Researcher: The target is an EthD domain-containing protein from Gammaproteobacteria: MMKLICIVKRLPELSYEEFLDHWCYQHADLIKKYADVLGINRYVQSQSIESREIQSQMTSLRNMTDFDFDGIAELWYPSLEIHLNSRNTLEGAQALEEIIADEKRFIDLSRSRMWYSCEYTVL

The starting antibody Fv is: VH: QVQLVQSGAEVKKPGASVKVSCKASGYTFTDYSINWVRQATGQGLEWMGGMFPKEKVAGYAQKFQGRVTMTTNTAISTAYMELSSLRSEDTAVYYCVRTSNEYENGELKRDDEPWGQGTLVTVSS VL: QSVLTQPPSASGTPGQRVTISCSGSSSLFGFFGISWYQQLPGTAPKLLIYSNNKRASGVPDRFSGSKSGTSASLAIGGLQSEDEADYYCAAIPRVGSFLIVFGGGTRLTVL

Predicted structure:
């Protein structure tokens, strides 16, 4: 099982509400449309909980600096092989093109991050 | 420098299999992918599939799904392409090619793409 | 039929500039990088151009590539007799892929 983790920062011209509207509806629908073509088993969007006071207590105990992002997306694939091969077809490449084009409509990609990971369950 | 040296020409009967080798030298074998491309006499280039040796992941063109297997032996820096259930239409020159899609700071890290010398496979009754 | 369309032949005289076209779907040109290969008679193909317009190492600057919309072009300036060859465009995914989609090829004759 392989997971792609995405830390997402919205375009500077969008409000958080405009970002969420696009992300949770339009972009989510596009991911559902192409989930089978791209080999996506699970897709989860994690939105920040707005809680300035509680958040500051947690981070100040650890002397953390601010990290400016708007949410996290997580995508699960059965394997790295399935992930790569889904993109090595014309259908998969076209699906990925549409997803990337939609990302550019609401995500500041230069201030966002993506990486492959594997999970190790401790509890 | 960088070389890809392929196994010699082969003559096969329909229904047989062929396994072409591609021995790499002059670079770190697992840092690049290997692709296989064939060309029938007087015709164009046709991509068959490719392999990431480090990840041990292969991908095949739909046309060859079920008939082709691409493997590597990293200890001797060698890639293999095996094509089964051969037909006369499989008569072609088969090439291995080293490719790189690694980027650094938005730039392609390497632009060198060496090809093997080609292996003629003839399928005849 | 090839997914990337090239004219089957082209010709020119020494010193002339010739252009070879390659056309395809918007996804092949929007997401993929376009490469160009030269294949001299009896030899393996050789990479000339990658990422639409970048020359491979050792390729003379009289070879240039461009891409606009759903079409790409290879231009050969100062045509020489040694340029007589088959030329292939290819669409190559930019990330996480080894897929290669070749054009049908163009035979260039130097008259």
């Amino acid at each position: 099982m392989m997971k792609l983790i995405c830390i997402v920062k919205r375009l500077p011209e969008l409000s958080y509400e405009e970002f969420l509207d696009h992300w949770c509806y339009q972009h989510a629908d596009l991911i559902k449309k192409y989930a089978d073509v791209l080999g996506i088993n699970r897709y989860v969007q994690s939105q920040s909980i707005e809680s300035r006071e509680i958040q500051s207590q947690m981070t100040s105990l650890r002397n953390m600096t601010d990290f400016d992002f708007d949410g996290i997306a997580e995508l699960w694939y059965p394997s790295l092989e399935i992930h790569l091969n889904s993109r090595n077809t014309l259908e998969g490449a076209q699906a990925l093109e549409e997803i990337i084009a939609d990302e550019k409509r609401f995500i500041d990609l230069s201030r966002s991050r993506m990486w492959y990971s594997c999970e190790y369950t401790v509890l | 420098q960088v070389q890809l040296v392929q196994s010699g020409a082969e003559v096969k009967k329909p229904g047989a299999s062929v396994k072409v080798s591609c021995k790499a030298s002059g670079y770190t074998f697992t840092d690049y992918s290997i692709n296989w491309v064939r060309q029938a006499t007087g015709q164009g280039l046709e991509w068959m599939g490719g392999m990431f040796p480090k990840e041990k992941v292969a991908g095949y063109a739909q046309k060859f799904q079920g008939r082709v297997t691409m493997t590597t032996n990293t200890a001797i820096s060698t890639a293999y392409m095996e094509l089964s259930s051969l037909r006369s239409e499989d008569t072609a020159v088969y090439y291995c090619v080293r490719t790189s899609n690694e980027y650094e700071n938005g730039e392609l890290k390497r632009d060198d793409e060496p090809w093997g010398q080609g292996t003629l496979v003839t399928v005849s009754s | 039929q090839s997914v990337l369309t090239q004219p089957p032949s082209a010709s020119g005289t020494p010193g002339q500039r010739v252009t070879i076209s390659c056309s395809g779907s918007s996804s092949l040109f929007g997401f993929f990088g376009i490469s160009w290969y030269q294949q001299l008679p009896g030899t393996a193909p050789k990479l000339l151009i990658y990422s639409n317009n970048k020359r491979a190492s050792g390729v003379p600057d009289r070879f240039s590539g461009s891409k606009s919309g759903t079409s790409a072009s290879l231009a050969i300036g100062g045509l020489q007799s040694e340029d007589e060859a088959d030329y292939y465009c290819a669409a190559i995914p930019r990330v996480g892929s080894f897929l290669i989609v070749f054009g049908g090829g163009t035979r260039l004759t130097v008259l």

How does it sit?

Modeller: It has no reliably predicted position on the target. All structures and outcomes here are computed, not measured. Numbering is sequential along each chain; H: and L: mark the antibody's heavy and light chains, and unprefixed residues are the target's.

Researcher: What does L:F31L/L:L99Q do, in CDR-L1 and CDR-L3?

Modeller: Neither original residue has dependable contacts. The pair is predicted to impair binding. The variant is also unplaced, so contacts cannot explain why.

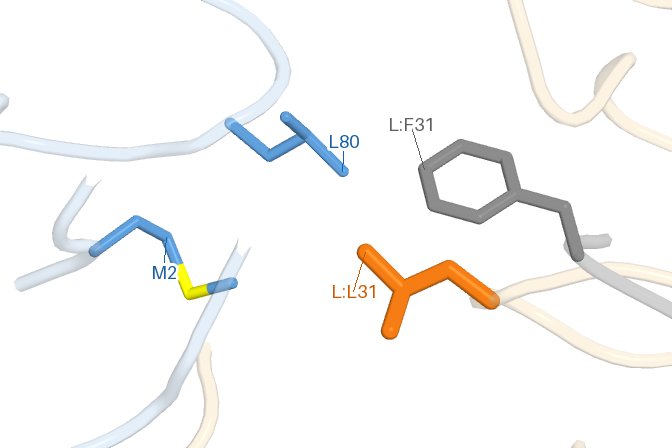
L:F31L near Met2 and Leu80, with the old side chain gray, the new one orange and target residues blue. Dashes in these pictures mark polar contacts in a single prediction; the text counts only contacts that most of the models share.

Researcher: And L:F32G/L:L99E, in the same loops?

Modeller: Again there are no known contacts to start from. This is computed to be unfavorable. Two hydrophobic side chains go, and no clear pose emerges.

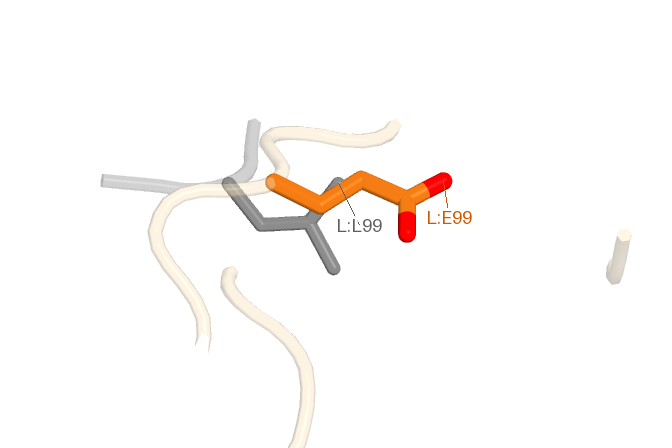
L:L99E, with no target residue close enough to draw.

Researcher: What about two small polar residues, L:F31S/L:L99T?

Modeller: With no established partners for either original residue, the prediction is impaired binding. Placement stays uncertain, and the starting design remains the template.

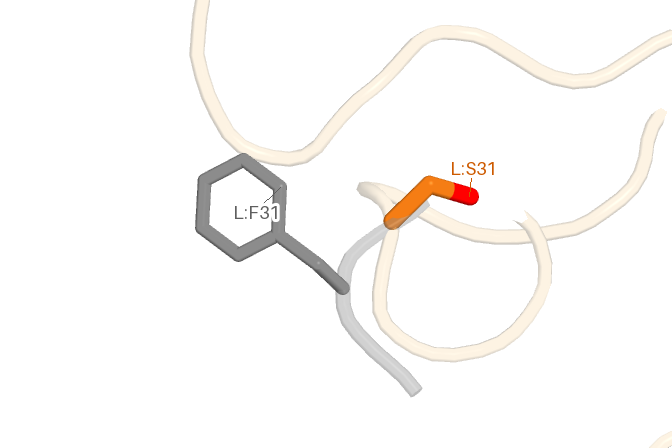
L:F31S, with no target residue within drawing range.

Researcher: How does L:F98L fare, in CDR-L3?

Modeller: L:Phe98 has no assignable contacts. Its replacement is predicted to improve binding. A pose appears, with L:Leu98 resting against Asn88 and making a backbone hydrogen bond to it. Leucine may fit where the ring is too bulky. This becomes the template.

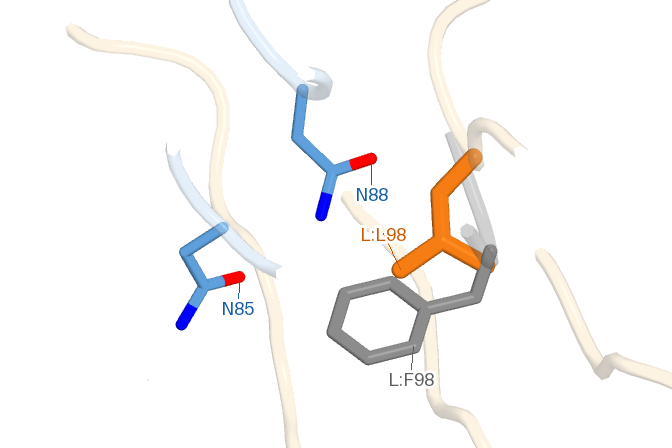
L:F98L beside Asn85 and Asn88.

Researcher: What happens with H:F52W, in CDR-H2?

Modeller: H:Phe52 lies against Leu84. Tryptophan is computed to be strongly unfavorable. The pose becomes unreliable, perhaps because this template cannot accommodate the larger ring.

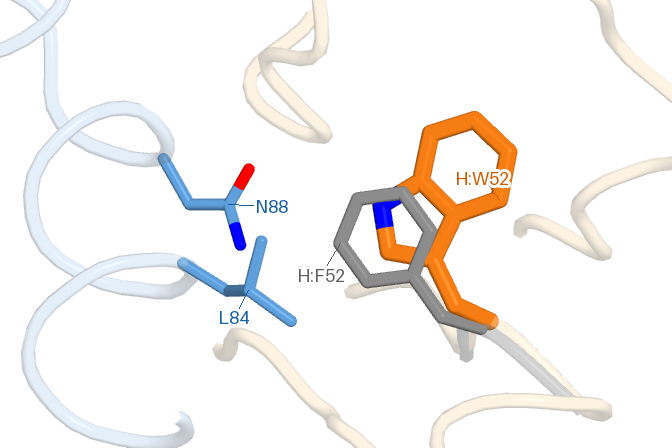
H:F52W with Leu84 and Asn88.

Researcher: And L:S27K/L:F32R, both in CDR-L1?

Modeller: L:Ser27 hydrogen-bonds to Gln94, while L:Phe32 covers Leu90, Ala93 and Gln94. The replacements are predicted to impair binding severely, leaving no defined pose. A charge probably suits that largely nonpolar helix surface poorly, though either replacement could be responsible.

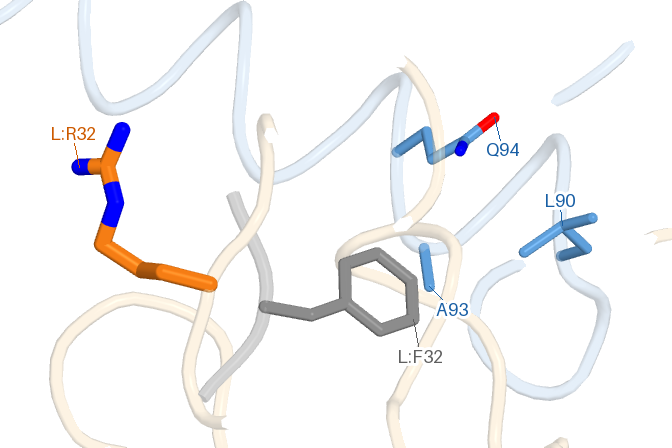
L:F32R with Leu90, Ala93 and Gln94.

Researcher: What of H:G59K/L:L98N?

Modeller: H:Gly59, in CDR-H2, grazes Asn85 and Asn88, and L:Leu98 holds Asn88. This variant is computed to be highly unfavorable and has no dependable placement. Lysine may crowd the interface, or asparagine may pack less well than leucine.

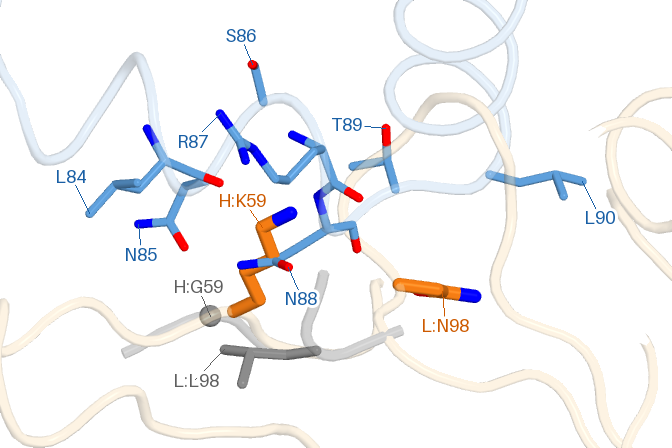
L:L98N and H:G59K along the stretch from Leu84 to Leu90.

Researcher: How about L:S27Y/L:L98D?

Modeller: The original residues bond to Gln94 and Asn88, respectively. Binding is predicted to be greatly impaired, and the pose is lost. Aspartate is costly to shield from water, which may matter, but the bulky tyrosine could also be the cause.

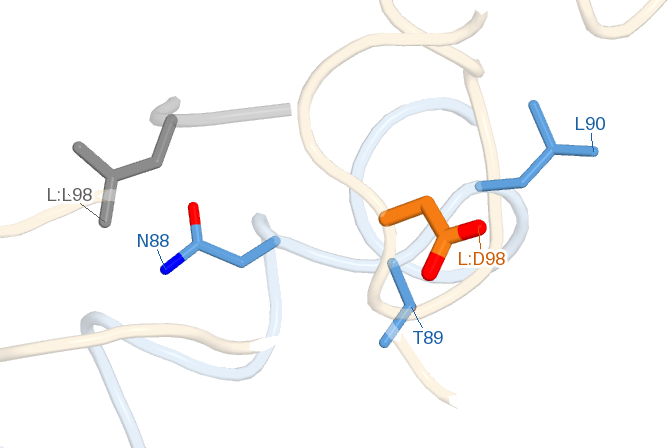
L:L98D with Asn88, Thr89 and Leu90.

Researcher: What does H:A58P/L:F31H do?

Modeller: H:Ala58, in CDR-H2, makes a backbone hydrogen bond to Asn85, and L:Phe31 leans on Glu97 and Glu98. The pair is computed to be favorable and becomes the template. H:Pro58 keeps the bond, L:His31 additionally reaches Gln94, and L:Val95 gains contact with Ala93. Backbone bonds disappear from L:Arg94 and L:Val95 to Glu97, and from L:Gly96 to Arg87. Histidine may suit its polar neighbors better, and proline may stiffen its loop, but their contributions cannot be separated.

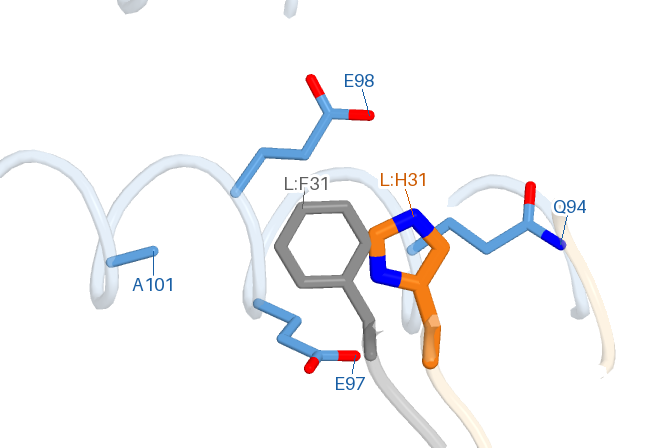
L:F31H among Gln94, Glu97, Glu98 and Ala101.

Researcher: And L:R94G/L:L99F, within CDR-L3?

Modeller: L:Arg94 forms a salt bridge with Glu97, and L:Leu99 nestles against Asn88, Thr89 and Leu90. Together the replacements are predicted to impair binding. L:Phe99 keeps those partners, but L:Gly94 only brushes Arg87 and Asn88. The pose shifts: H:Pro58 meets Glu81 and L:Val95 bonds to Asn88, while H:Glu55 leaves Leu84 and L:His31 leaves Gln94 and Glu97. Losing the salt bridge is a plausible cause, though not an isolated one.

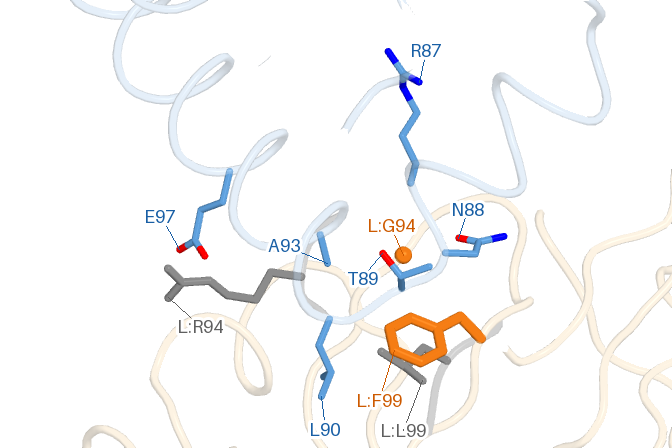
L:L99F and L:R94G with Arg87 to Leu90, Ala93 and Glu97.

Researcher: What about H:P58S/L:L98N?

Modeller: These positions make backbone bonds to Asn85 and Asn88, respectively. The computed effect is very unfavorable, with no credible pose. Every polar replacement of L:Leu98 so far loses the pose, suggesting a need for nonpolar packing, although each comes with a second change.

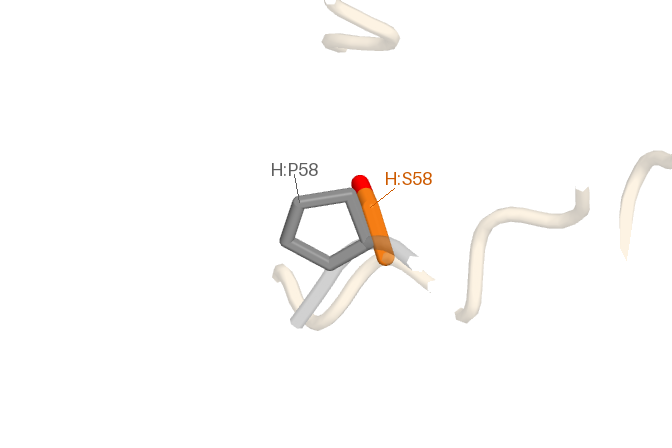
H:P58S, with no target residue near enough to show.

Researcher: How does L:G30R fare, in CDR-L1?

Modeller: L:Gly30 makes glancing contact with Glu97. Arginine is predicted to impair binding sharply, and the Fv is no longer placed. Despite the acidic neighbor, the loop may need glycine's small size or backbone freedom.

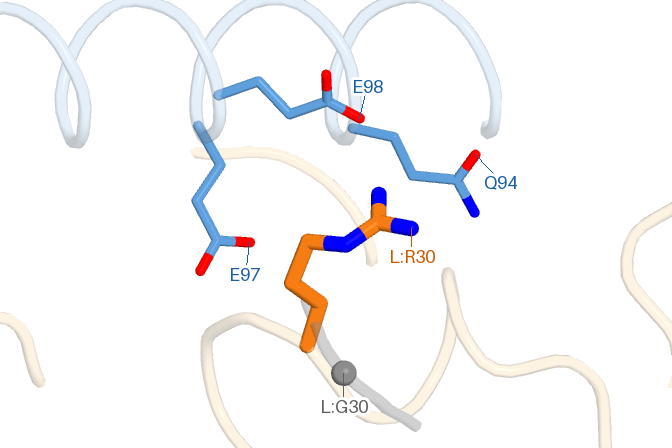
L:G30R near Gln94, Glu97 and Glu98.

Researcher: And H:F52W/L:G96P?

Modeller: In this template H:Phe52 has no consistent contact, and L:Gly96, in CDR-L3, just skims Arg87. The variant is predicted to improve binding and is carried forward. H:Trp52 lies against Leu84 and Arg87, and L:Pro96 restores the backbone bond to Arg87. Since tryptophan alone is unfavorable in the earlier template, its effect seems to depend on context. L:Pro96 may shape the loop to suit it, or the intervening replacements may make room.

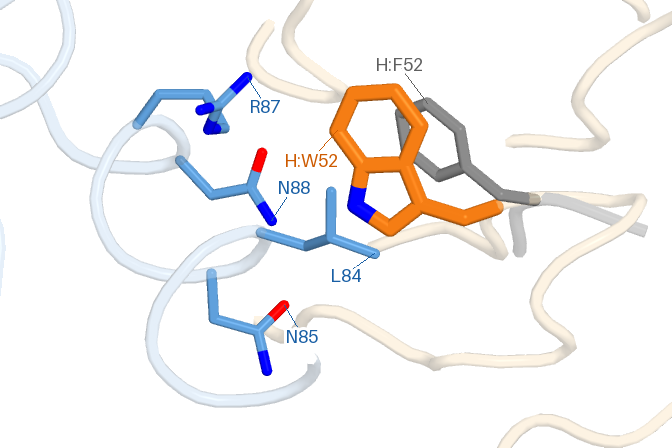
H:F52W with Leu84, Asn85, Arg87 and Asn88.

Researcher: What does L:L99V do?

Modeller: L:Leu99 still sits on Asn88, Thr89 and Leu90. Valine is computed to be markedly unfavorable, and the pose does not hold. Being shorter and branched next to the backbone, it probably cannot fill the same space.

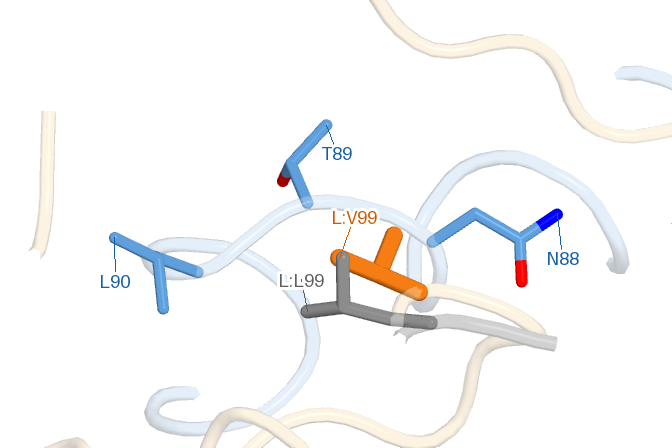
L:L99V beside Asn88, Thr89 and Leu90.

Researcher: How about L:P93I/L:P96D, in the same loop?

Modeller: L:Pro93 touches Ala93, and L:Pro96 bonds to Arg87. A large impairment of binding is predicted, with no trustworthy pose. Removing both prolines may loosen the loop, outweighing any attraction between aspartate and Arg87.

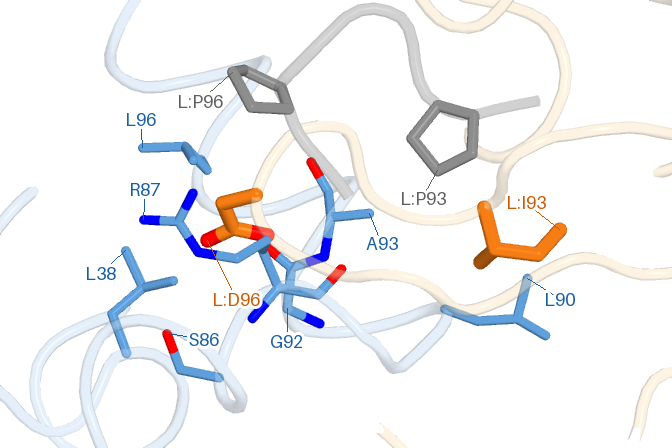
L:P96D and L:P93I with neighbors including Arg87, Leu90, Ala93 and Leu96.

Researcher: And L:S27A/L:L99I?

Modeller: L:Ser27 now only grazes Gln94, while L:Leu99 contacts Asn88 through Leu90. This is computed to be strongly unfavorable, and placement is uncertain again. Isoleucine branches as valine does, so shape may matter beyond hydrophobicity, though the alanine could contribute.

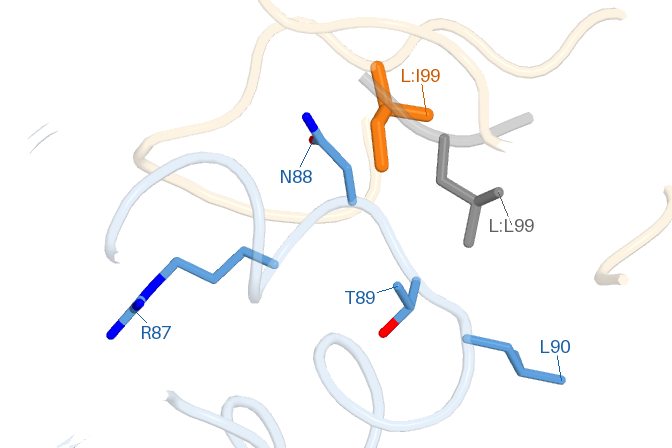
L:L99I with Arg87, Asn88, Thr89 and Leu90.

Researcher: Which design is best overall?

Modeller: The one carrying H:F52W/H:A58P/L:F31H/L:G96P/L:F98L. It is predicted to bind far better than the start, with moderate confidence in its interface: VH: QVQLVQSGAEVKKPGASVKVSCKASGYTFTDYSINWVRQATGQGLEWMGGMWPKEKVPGYAQKFQGRVTMTTNTAISTAYMELSSLRSEDTAVYYCVRTSNEYENGELKRDDEPWGQGTLVTVSS VL: QSVLTQPPSASGTPGQRVTISCSGSSSLFGHFGISWYQQLPGTAPKLLIYSNNKRASGVPDRFSGSKSGTSASLAIGGLQSEDEADYYCAAIPRVPSLLIVFGGGTRLTVL

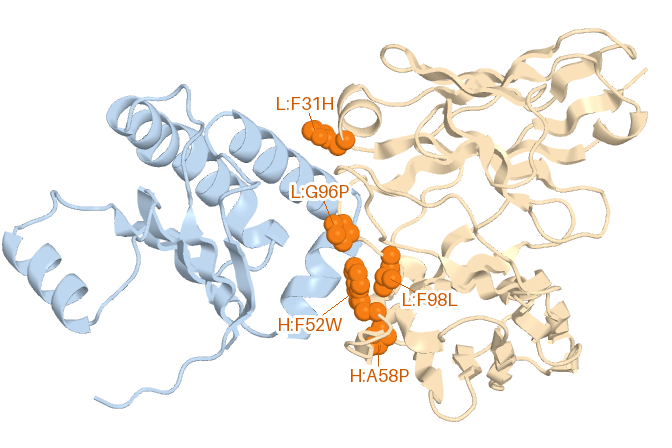
The final complex, with the target pale blue, the binder pale orange and side chains differing from the start as orange spheres.

Researcher: What does this target want from a binder?

Modeller: The predictions favor covering the mostly helical stretch from Leu80 to Glu98, with CDR-L3 at its center. There L:Pro96, L:Ser97 and L:Leu98 hydrogen-bond to Arg87 and Asn88. Leucine is preferred at L:98, and at L:99, where no replacement tried comes out ahead.

Nonpolar side chains suit the hydrophobic patches: L:Phe32 on Leu90 and Ala93, L:Val95 on Ala93 and Leu96, and H:Val57 and, in the right context, H:Trp52 on Leu84. H:Pro58 holds Asn85 through its backbone. The acidic end is met by L:Arg94, bridging to Glu97, and by the polar ring of L:His31.

The predictions argue against valine at L:99 and arginine at L:30. Less certainly, since those replacements come in pairs, they discourage polar residues at L:98 or L:99 and removing L:Phe32, L:Arg94 or the CDR-L3 prolines. A nearby opposite charge is not reason enough to add a charged side chain.